Antibody recognition of an SCP2 domain-containing protein from Patulibacter

The target is an SCP2 domain-containing protein from the bacterium Patulibacter, and the sequence shown may be one domain of it. SCP2 domains are best known for carrying sterols and other lipids. The binder is an antibody Fv, a heavy-chain variable domain (VH) paired with a light-chain variable domain (VL). Everything said here about structure and binding is inferred by computation; none of it has been observed in an experiment.

Target sequence: MPEPFRSPEELREVIDRLLAAMLRDELLIPRFAHYRVSHELRVTDTDQVLQARSLPPGSAVSGEWHWPETREQRWPVAVRFAMSADVMNRYLHGREPLVLAVARRRIRVSGDVKAALGIIPLRERTTELYEQLVATDYPHLAL

Starting binder, VH then VL: VH: QVQLVQSGPEVKKPGTSMKISCKASGFTFTNLLMQWVRQARGQRLEWIGWIVIGKGFTNYAQKFQERVTITRDMSTSTAYMELSSLRSEDTAVYYCAAKDTLIGYSPYWGQGTLVTVSS VL: DIQMTQSPSSLSASVGDRVTITCRASQSISSYLNWYQQKPGRAPKLLIYAASSLESGVPSRFSGSGSGTDFTLTISSLQPEDFATYYCQQTFDQLYTFGQGTKLEIK

Computed backbone of the complex, before any changes:
Amino acid sequence: MPEPFRSPEELREVIDRLLAAMLRDELLIPRFAHYRVSHELRVTDTDQVLQARSLPPGSAVSGEWHWPETREQRWPVAVRFAMSADVMNRYLHGREPLVLAVARRRIRVSGDVKAALGIIPLRERTTELYEQLVATDYPHLAL
Amino acid sequence: QVQLVQSGPEVKKPGTSMKISCKASGFTFTNLLMQWVRQARGQRLEWIGWIVIGKGFTNYAQKFQERVTITRDMSTSTAYMELSSLRSEDTAVYYCAAKDTLIGYSPYWGQGTLVTVSS
Amino acid sequence: DIQMTQSPSSLSASVGDRVTITCRASQSISSYLNWYQQKPGRAPKLLIYAASSLESGVPSRFSGSGSGTDFTLTISSLQPEDFATYYCQQTFDQLYTFGQGTKLEIK
Repeated sequence: MPEPFRSPEELREVIDRLLAAMLRDELLIPRFAHYRVSHELRVTDTDQVLQARSLPPGSAVSGEWHWPETREQRWPVAVRFAMSADVMNRYLHGREPLVLAVARRRIRVSGDVKAALGIIPLRERTTELYEQLVATDYPHLAL
Repeated sequence: QVQLVQSGPEVKKPGTSMKISCKASGFTFTNLLMQWVRQARGQRLEWIGWIVIGKGFTNYAQKFQERVTITRDMSTSTAYMELSSLRSEDTAVYYCAAKDTLIGYSPYWGQGTLVTVSS
Repeated sequence: DIQMTQSPSSLSASVGDRVTITCRASQSISSYLNWYQQKPGRAPKLLIYAASSLESGVPSRFSGSGSGTDFTLTISSLQPEDFATYYCQQTFDQLYTFGQGTKLEIK
């Protein structure tokens, strides 16, 4: 059980809804284009793997994501993150500072550390969208 | 007994603003997600926006983004929807609808408020 | 915005008929789809939430199915009180949208 999420399926659903909102968000769309996101996140509780990336300038959408189940389905990424479901919830609420979480080994980061800086311009607006989603449909994820 | 009671009908001139109230009773007001929906005569339902009462988060349909403001007053358990720069095509019945986000989905609807915009 | 398209726009049916109304989303909305019934001069009434969950007090002749992009509302045996307009609504994203409605007329 990936607490505080009720199931691996709910975790995926919440993240799918968040990413869909981010890719339509007027503040985030130009930041995806500018910062060239290329990330992987492993949820250590469930071994679910999320990959997200910016699409080339001029594309109909600014980015895409998927949940590969096999190594062959994975695409190349610049940076990888690993964290528990609980740490992910705290991070999305803006309650898990990245530098401290890495120092305390709550979040593991590997690959191109400079590429991880591309998350910083996205963070504040992502937290706002996440907290709205939690407030409307997932009150059990609130902090 | 839960209830949403909206303010009465309004007749407005083009270019002015209108503001409708929606008073909630029998609810835990801070738990509500409240949406606003309108319907012109013989037309489809049209979503305007919502407010999460507790945190004050709002979202508006793009069509209304520049003209609509949704607010709430915690002390009176009342939400408000204001639409500015009125046009004749804004003539419609306006509804509020609320659900309790902790208990689950059972949206209750207000009685509707007719707003007539006549030149 | 996520666009919701209902079919048909209107239909006529007799009491006792099985009626099917469909709703298609422009992108996947998982199961975040509500069905409403609206009678003339009245506020909409929720029938189905989460694509297939029947709201309390709604007759069991109403059912909903589907996920992703294609959704169906079924009335298994039409009753005289079912004359109404039916709307779907997605709540998947933070900008909700309604379908255009399906007017059900009883012959």

Residues are numbered sequentially along each chain, not by an antibody scheme. The site on the target is mostly helical and is built from two stretches far apart in sequence. The first runs from Glu13 to Arg24 and mixes acidic residues (Glu13, Asp16) with basic ones (Arg17, Arg24) and small alanines (Ala20, Ala21). The second runs from Leu129 to Pro139 and offers the greasy Leu129, Leu133 and Ala135, the polar Gln132 and Thr136, the acidic Glu131 and Asp137, and Tyr138 in a loop.

In the starting model VH covers the second stretch. Leu33, Trp50 and Thr101 rest against the target's Thr136, Phe57 lies over Glu131, Gln132 and Ala135, Asn59 hydrogen-bonds to Gln132, Lys99 pairs with Asp137, and Leu102 meets Pro139. VL covers the first stretch, with Phe92 against Arg17 and Asp93 in a salt bridge with Arg24, while its Gln94 reaches across to Leu129. This design is the first reference.

The first step combines K99R in VH with S30K+Y32R in VL. VH Lys99 forms a salt bridge with the target's Asp137, VL Ser30 hydrogen-bonds to Glu13, and VL Tyr32 contacts Glu13, Arg17 and Tyr138. The trio is predicted to be helpful and becomes the new reference. VH Arg99 keeps the salt bridge and adds a hydrogen bond to the backbone of Thr136. VL Lys30 pairs with Asp16, and VL Arg32 pairs with both Glu13 and Asp137, although it also sits near the like-charged Arg17. Added positive charge facing acidic residues is a likely reason, but the three substitutions are not separated.

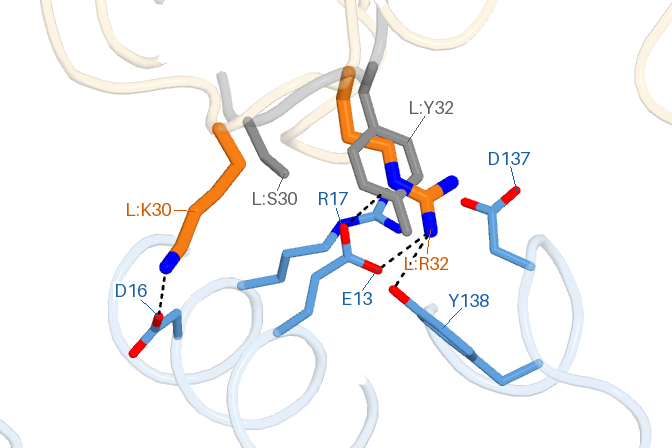
VL Y32R and S30K in close-up, with the old side chains in gray, the new ones in orange and the target's Glu13, Asp16, Arg17, Asp137 and Tyr138 in blue. Dashes in these pictures mark polar contacts in a single prediction; a bond that most other predictions lack is treated as absent in the text.

The next step is V52I in VH. Val52, in CDR-H2, makes only light contact with the target's Ala135 and Thr136. The substitution underperforms in silico, and the reference stays as it is. The binder is now modelled in a different pose, where Ile52 lies against Glu26 and Ile29. The extra bulk may fit poorly at the original spot, though a changed pose makes a residue-by-residue comparison unsafe.

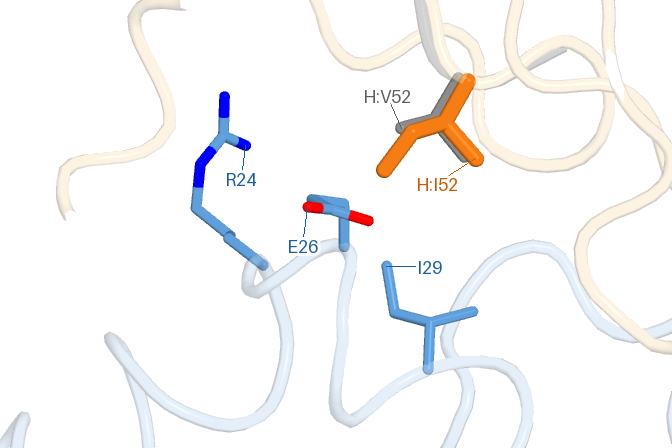
VH V52I, with the old binder laid onto the new pose, near the target's Arg24, Glu26 and Ile29.

A triple substitution in VL follows: R32N+T91I+D93G. In the reference, Arg32 pairs with the target's Glu13 and Asp137, Thr91 uses its backbone to hydrogen-bond to Arg17, and Asp93 forms a salt bridge with Arg24. The set is predicted to be strongly harmful and is dropped. The model finds no dependable placement for this variant, so no new contacts can be read. Asn32 and Gly93 both lack the charge of the residues they replace, which probably matters, but the share of each substitution is unknown.

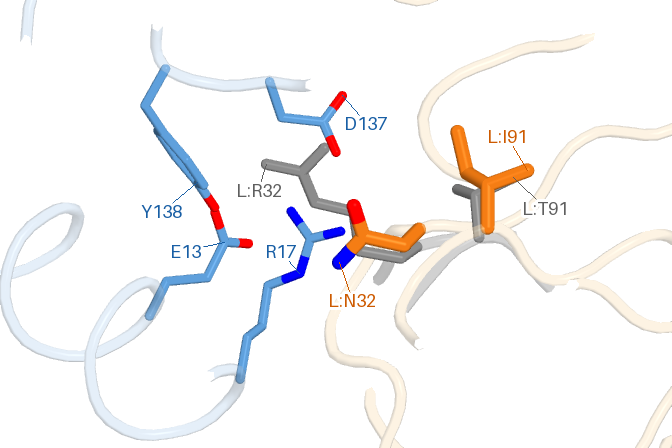
VL R32N and T91I, with the variant laid onto the earlier design's pose, near the target's Glu13, Arg17, Asp137 and Tyr138.

Position 32 of VL changes again in the next step, R32Q, together with V52D in VH. The residues replaced are the arginine that pairs with the target's Glu13 and Asp137, and the valine lying lightly against Ala135 and Thr136. The pair underperforms by a wide margin in silico, and the reference is kept. Again the prediction yields no trustworthy pose. Gln32 is polar but uncharged, and Asp52 brings a negative charge to a spot held by a small greasy residue; either could contribute.

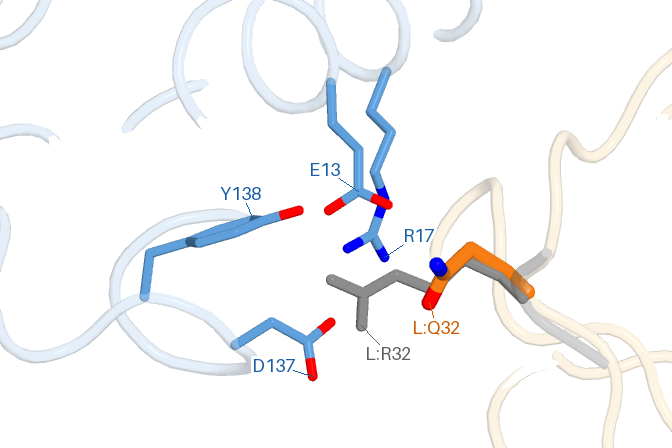
VL R32Q, with the variant laid onto the earlier design's pose, near the target's Glu13, Arg17, Asp137 and Tyr138.

Now T101L is tried in VH. Thr101, in CDR-H3, sits against the target's Thr136. The substitution is predicted to be severely harmful, and the reference does not change. The pose shifts so that Leu101 lies against Ile29, while three other VH contacts vanish: Phe57 with Glu131, Arg99 with the backbone of Thr136, and Leu102 with Pro139. A larger, greasy side chain seems ill suited to this place.

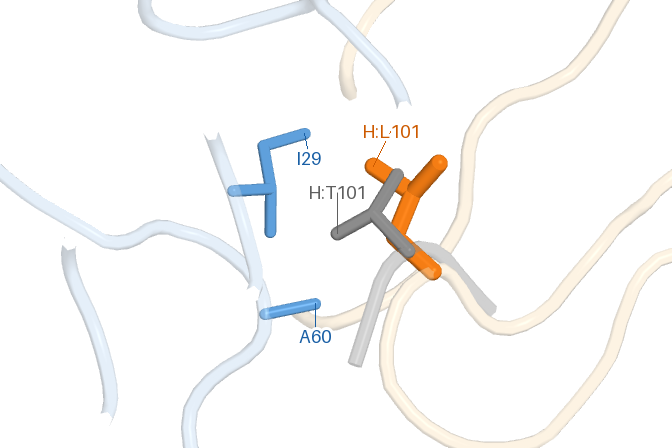
VH T101L, with the old binder laid onto the new pose, near the target's Ile29 and Ala60.

The same VH position is then given a charge, T101E, replacing the threonine that touches the target's Thr136. This too is predicted to be harmful by a large margin, and Thr101 remains. No reliable pose emerges. One plausible cause is the negative charge of glutamate, placed near a stretch that includes the acidic Asp137.

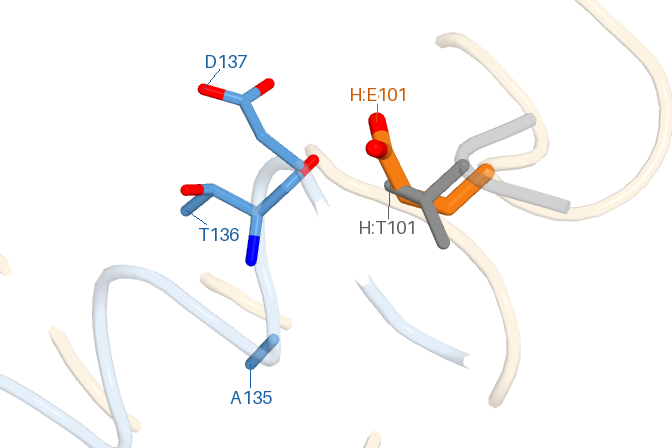
VH T101E in close-up, near the target's Ala135, Thr136 and Asp137.

Three VH residues change at once in the next step, F57G+R99N+L102Q. Phe57 covers the target's Glu131, Gln132 and Ala135; Arg99 holds Asp137 and the backbone of Thr136; Leu102 rests on Pro139. The combination falls far below the reference in silico and is not carried forward. With no credible pose, there are no new contacts to describe. The substitutions remove an aromatic ring, a positive charge and a greasy side chain together, so the loss cannot be assigned to any one of them.

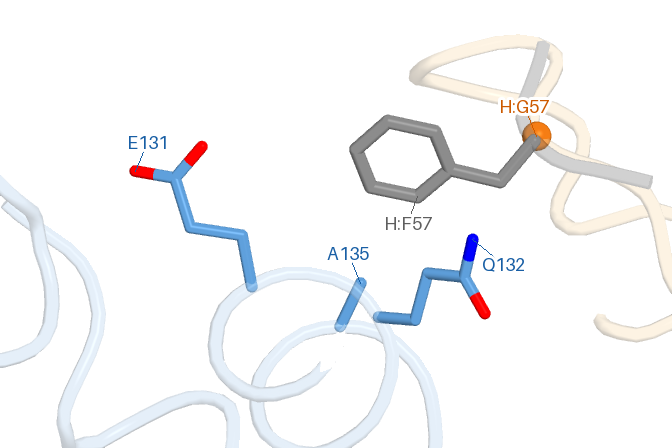
VH F57G, with the variant laid onto the earlier design's pose, near the target's Glu131, Gln132 and Ala135.

The next step is Q94F in VL, within CDR-L3. Gln94 hydrogen-bonds to the target's Thr136 and to the backbone of Gln132, and also touches Leu133. The substitution outperforms the reference by a wide margin in silico, and Phe94 is carried forward. The hydrogen bonds are gone, but the ring lies against Ala21, Leu129, Gln132 and Leu133, and VL Arg32 gains contact with Asp137. A large aromatic side chain probably suits this largely greasy patch better than a polar one.

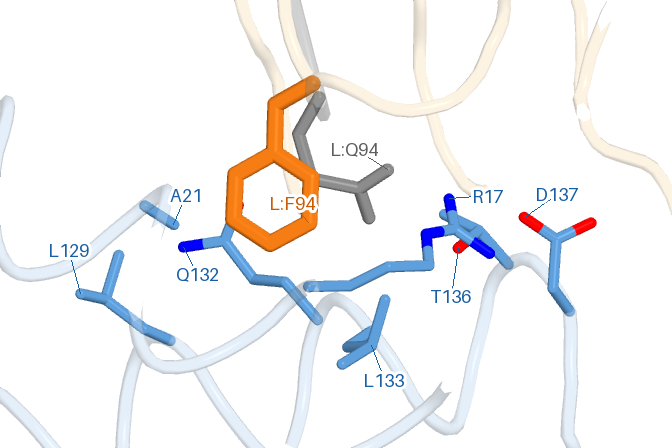
VL Q94F in close-up, near the target's Arg17, Ala21, Leu129, Gln132, Leu133, Thr136 and Asp137.

Two positions away in VL comes F92L. Phe92 lies against the target's Asp16, Arg17 and Ala20, and its backbone hydrogen-bonds to Arg17. The substitution is predicted to be strongly harmful, so Phe92 stays. Leu92 keeps the backbone hydrogen bond and some contact with Arg17 but no longer reaches Asp16 or Ala20. The smaller, non-aromatic side chain likely leaves this surface less well covered.

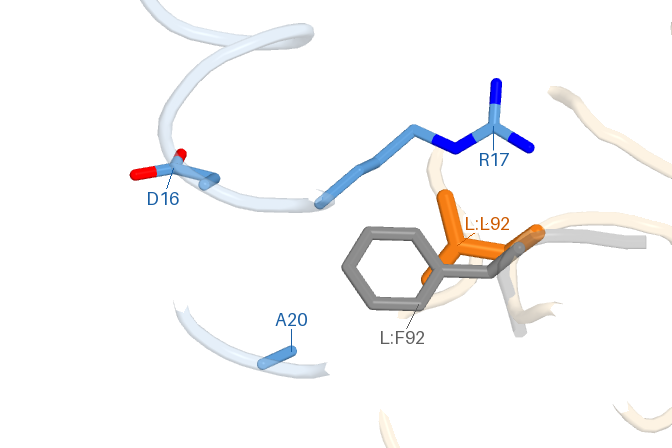
VL F92L in close-up, near the target's Asp16, Arg17 and Ala20.

In VH, N59G comes next. Asn59, in CDR-H2, hydrogen-bonds to the target's Gln132. The change underperforms badly in silico, and the reference keeps its asparagine. Gly59 makes no lasting contact with the target, which fits the loss of a polar side chain that a glycine cannot replace.

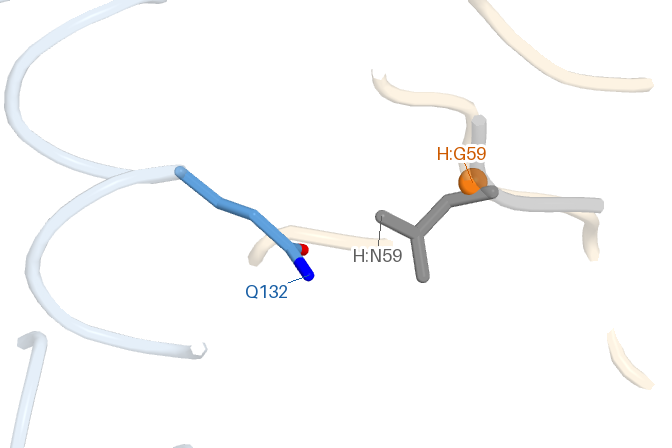
VH N59G in close-up, near the target's Gln132.

The step after that is R99F in VH, at the arginine that pairs with the target's Asp137 and hydrogen-bonds to the backbone of Thr136. It is predicted to be harmful, again by a large margin, and Arg99 is retained. Phe99 finds no stable contact, and VL Arg32 loses its packing against Asp137 and its hydrogen bond to Tyr138. An uncharged ring cannot pair with an aspartate, which is the likely reason.

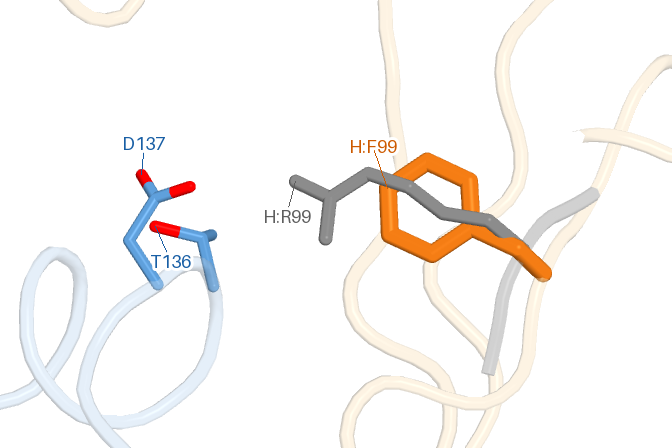
VH R99F in close-up, near the target's Thr136 and Asp137.

The next step joins T101I in VH with R32Y+F94Q in VL, the latter two restoring residues of the starting design. Thr101 touches the target's Thr136, Arg32 pairs with Glu13 and Asp137, and Phe94 covers Ala21, Leu129, Gln132 and Leu133. The set falls far short of the reference in silico and is discarded. No pose can be relied on. Losing the charge at 32 and the ring at 94 may both contribute, but neither is tested alone here.

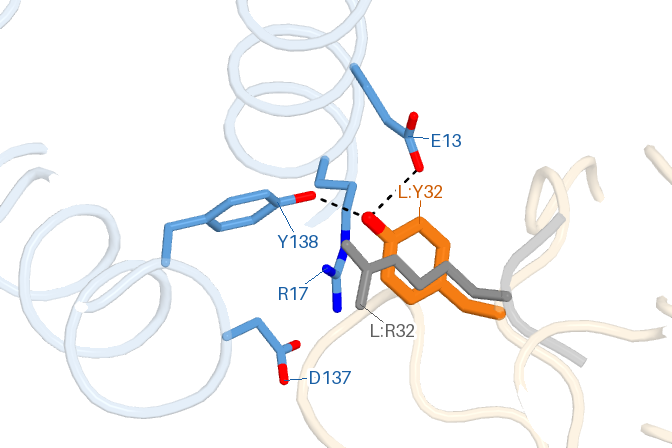
VL R32Y in close-up, near the target's Glu13, Arg17, Asp137 and Tyr138.

Two VL substitutions in CDR-L1 follow, Q27L+K30L. Gln27 only grazes the target's Arg24, while Lys30 forms a salt bridge with Asp16 but also sits near the like-charged Arg12. The pair is predicted to be helpful, and both leucines enter the new reference. Leu27 still only grazes Arg24, and Leu30 now lies against Glu13. VH Val52 gains firmer contact with Ala135, whereas VL Arg32 loses its salt bridge with Glu13 and its hydrogen bond to Tyr138, keeping the one with Asp137. Relief of the repulsion from Arg12 may help, but the contacts do not fully explain the gain, nor show which leucine matters.

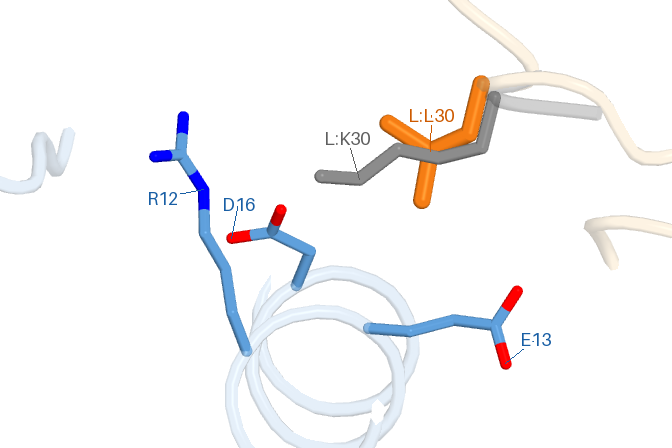
VL K30L in close-up, near the target's Arg12, Glu13 and Asp16.

The next step takes W50L+T58N in VH with F94I in VL. Trp50 rests against the target's Thr136, Thr58 lightly meets Gln132, and Phe94 covers Leu129, Gln132 and Leu133. The result is predicted to be much worse, and the reference stands. The pose shifts: Leu50 and Asn58 hold no steady contact, Ile94 merely brushes Leu129 and Gln132, and VH Thr101 leaves Thr136. The loss of two large aromatic side chains is a reasonable suspect, though the three changes cannot be told apart.

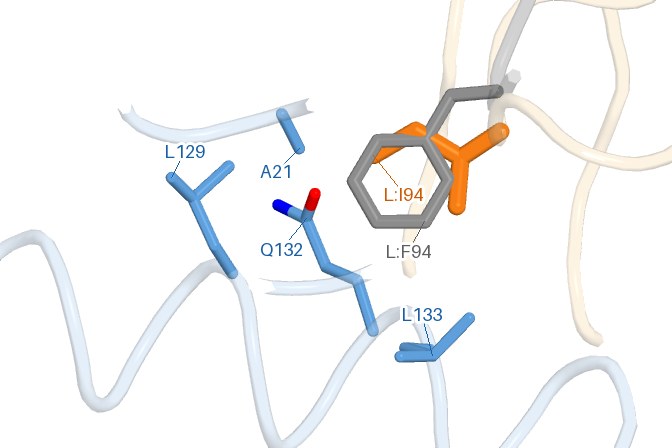
VL F94I in close-up, near the target's Ala21, Leu129, Gln132 and Leu133.

Another mixed step is L33Y+L102P in VH with D93E in VL. Leu33 touches the target's Thr136, Leu102 touches Pro139, and Asp93 forms a salt bridge with Arg24. Together they underperform heavily in silico, and none is kept. Tyr33 still meets Thr136 and Glu93 still pairs with Arg24, while VL Arg32 regains its salt bridge with Glu13. However, Pro102 has no steady contact and VH Thr101 loses Thr136. Those losses may outweigh the rest, but the blame cannot be divided.

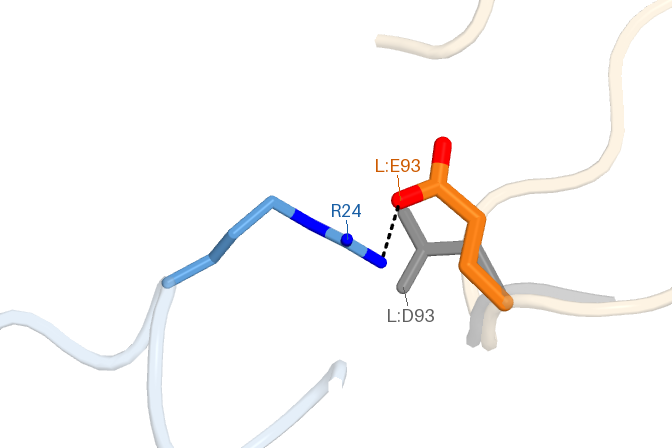
VL D93E in close-up, near the target's Arg24.

L33Y returns in the next step, now with T58L+N59W, all in VH. Leu33 rests on the target's Thr136, Thr58 lightly touches Gln132, and Asn59 hydrogen-bonds to Gln132. The trio is predicted to be harmful, less drastically than the previous set, and the reference is unchanged. Tyr33 keeps its contact, Leu58 adds nothing, and Trp59 covers Leu129 and Gln132 but gives up the hydrogen bond, while Thr101 again leaves Thr136. Greasy contact at 59 may not repay the lost polar one, though the substitutions came together.

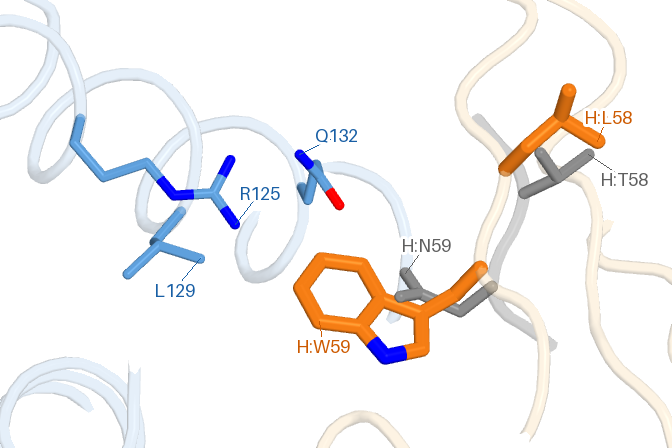
VH N59W and T58L in close-up, near the target's Arg125, Leu129 and Gln132.

The best design overall is therefore the one carrying K99R in VH and Q27L+S30L+Y32R+Q94F in VL. It is predicted to bind far better than the starting design, and its modelled interface is confident.

Final binder, VH then VL: VH: QVQLVQSGPEVKKPGTSMKISCKASGFTFTNLLMQWVRQARGQRLEWIGWIVIGKGFTNYAQKFQERVTITRDMSTSTAYMELSSLRSEDTAVYYCAARDTLIGYSPYWGQGTLVTVSS VL: DIQMTQSPSSLSASVGDRVTITCRASLSILSRLNWYQQKPGRAPKLLIYAASSLESGVPSRFSGSGSGTDFTLTISSLQPEDFATYYCQQTFDFLYTFGQGTKLEIK

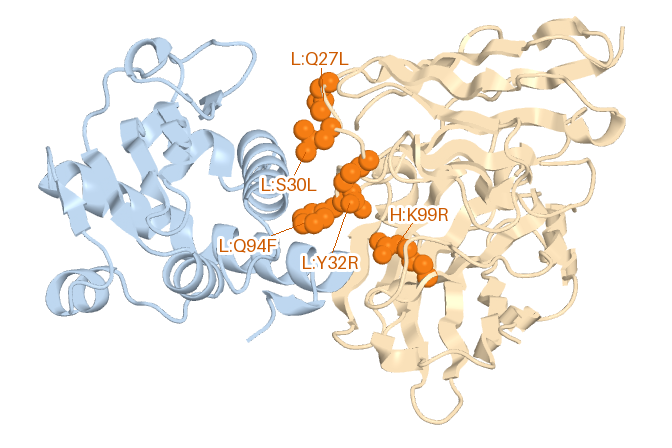
The whole final complex, with the target in pale blue, the binder in pale orange and the side chains that differ from the start as orange spheres.

What this target wants, as far as the predictions go, is a greasy and aromatic core framed by a few well-placed charges. The clearest lessons come from substitutions tested alone. At VL 94 they favor phenylalanine over glutamine against Leu129, Gln132 and Leu133, and at VL 92 they favor phenylalanine over leucine against Arg17 and Ala20. VH 99 wants a positive charge for Asp137; phenylalanine there is strongly disfavored. VH 59 wants asparagine for its hydrogen bond to Gln132, since glycine fails alone and tryptophan does no better in company. VH 101 wants the small, polar threonine against Thr136; leucine and glutamate are both poor alone. VH 52 is best left as valine, as even isoleucine is unfavorable.

Other lessons are less certain because the changes came in groups. Arginine at VL 32, facing Asp137, belongs to every improved design, and each set replacing it does badly. Asp93 in VL is worth keeping for Arg24, and Trp50, Phe57 and Leu102 in VH for the surface from Glu131 to Pro139. Leucine at VL 27 and 30 is favored only as a pair. The predictions advise against bulk or negative charge at VH 101, against giving up the aromatic rings of VL CDR-L3, and against removing the charges that face Asp137 and Arg24.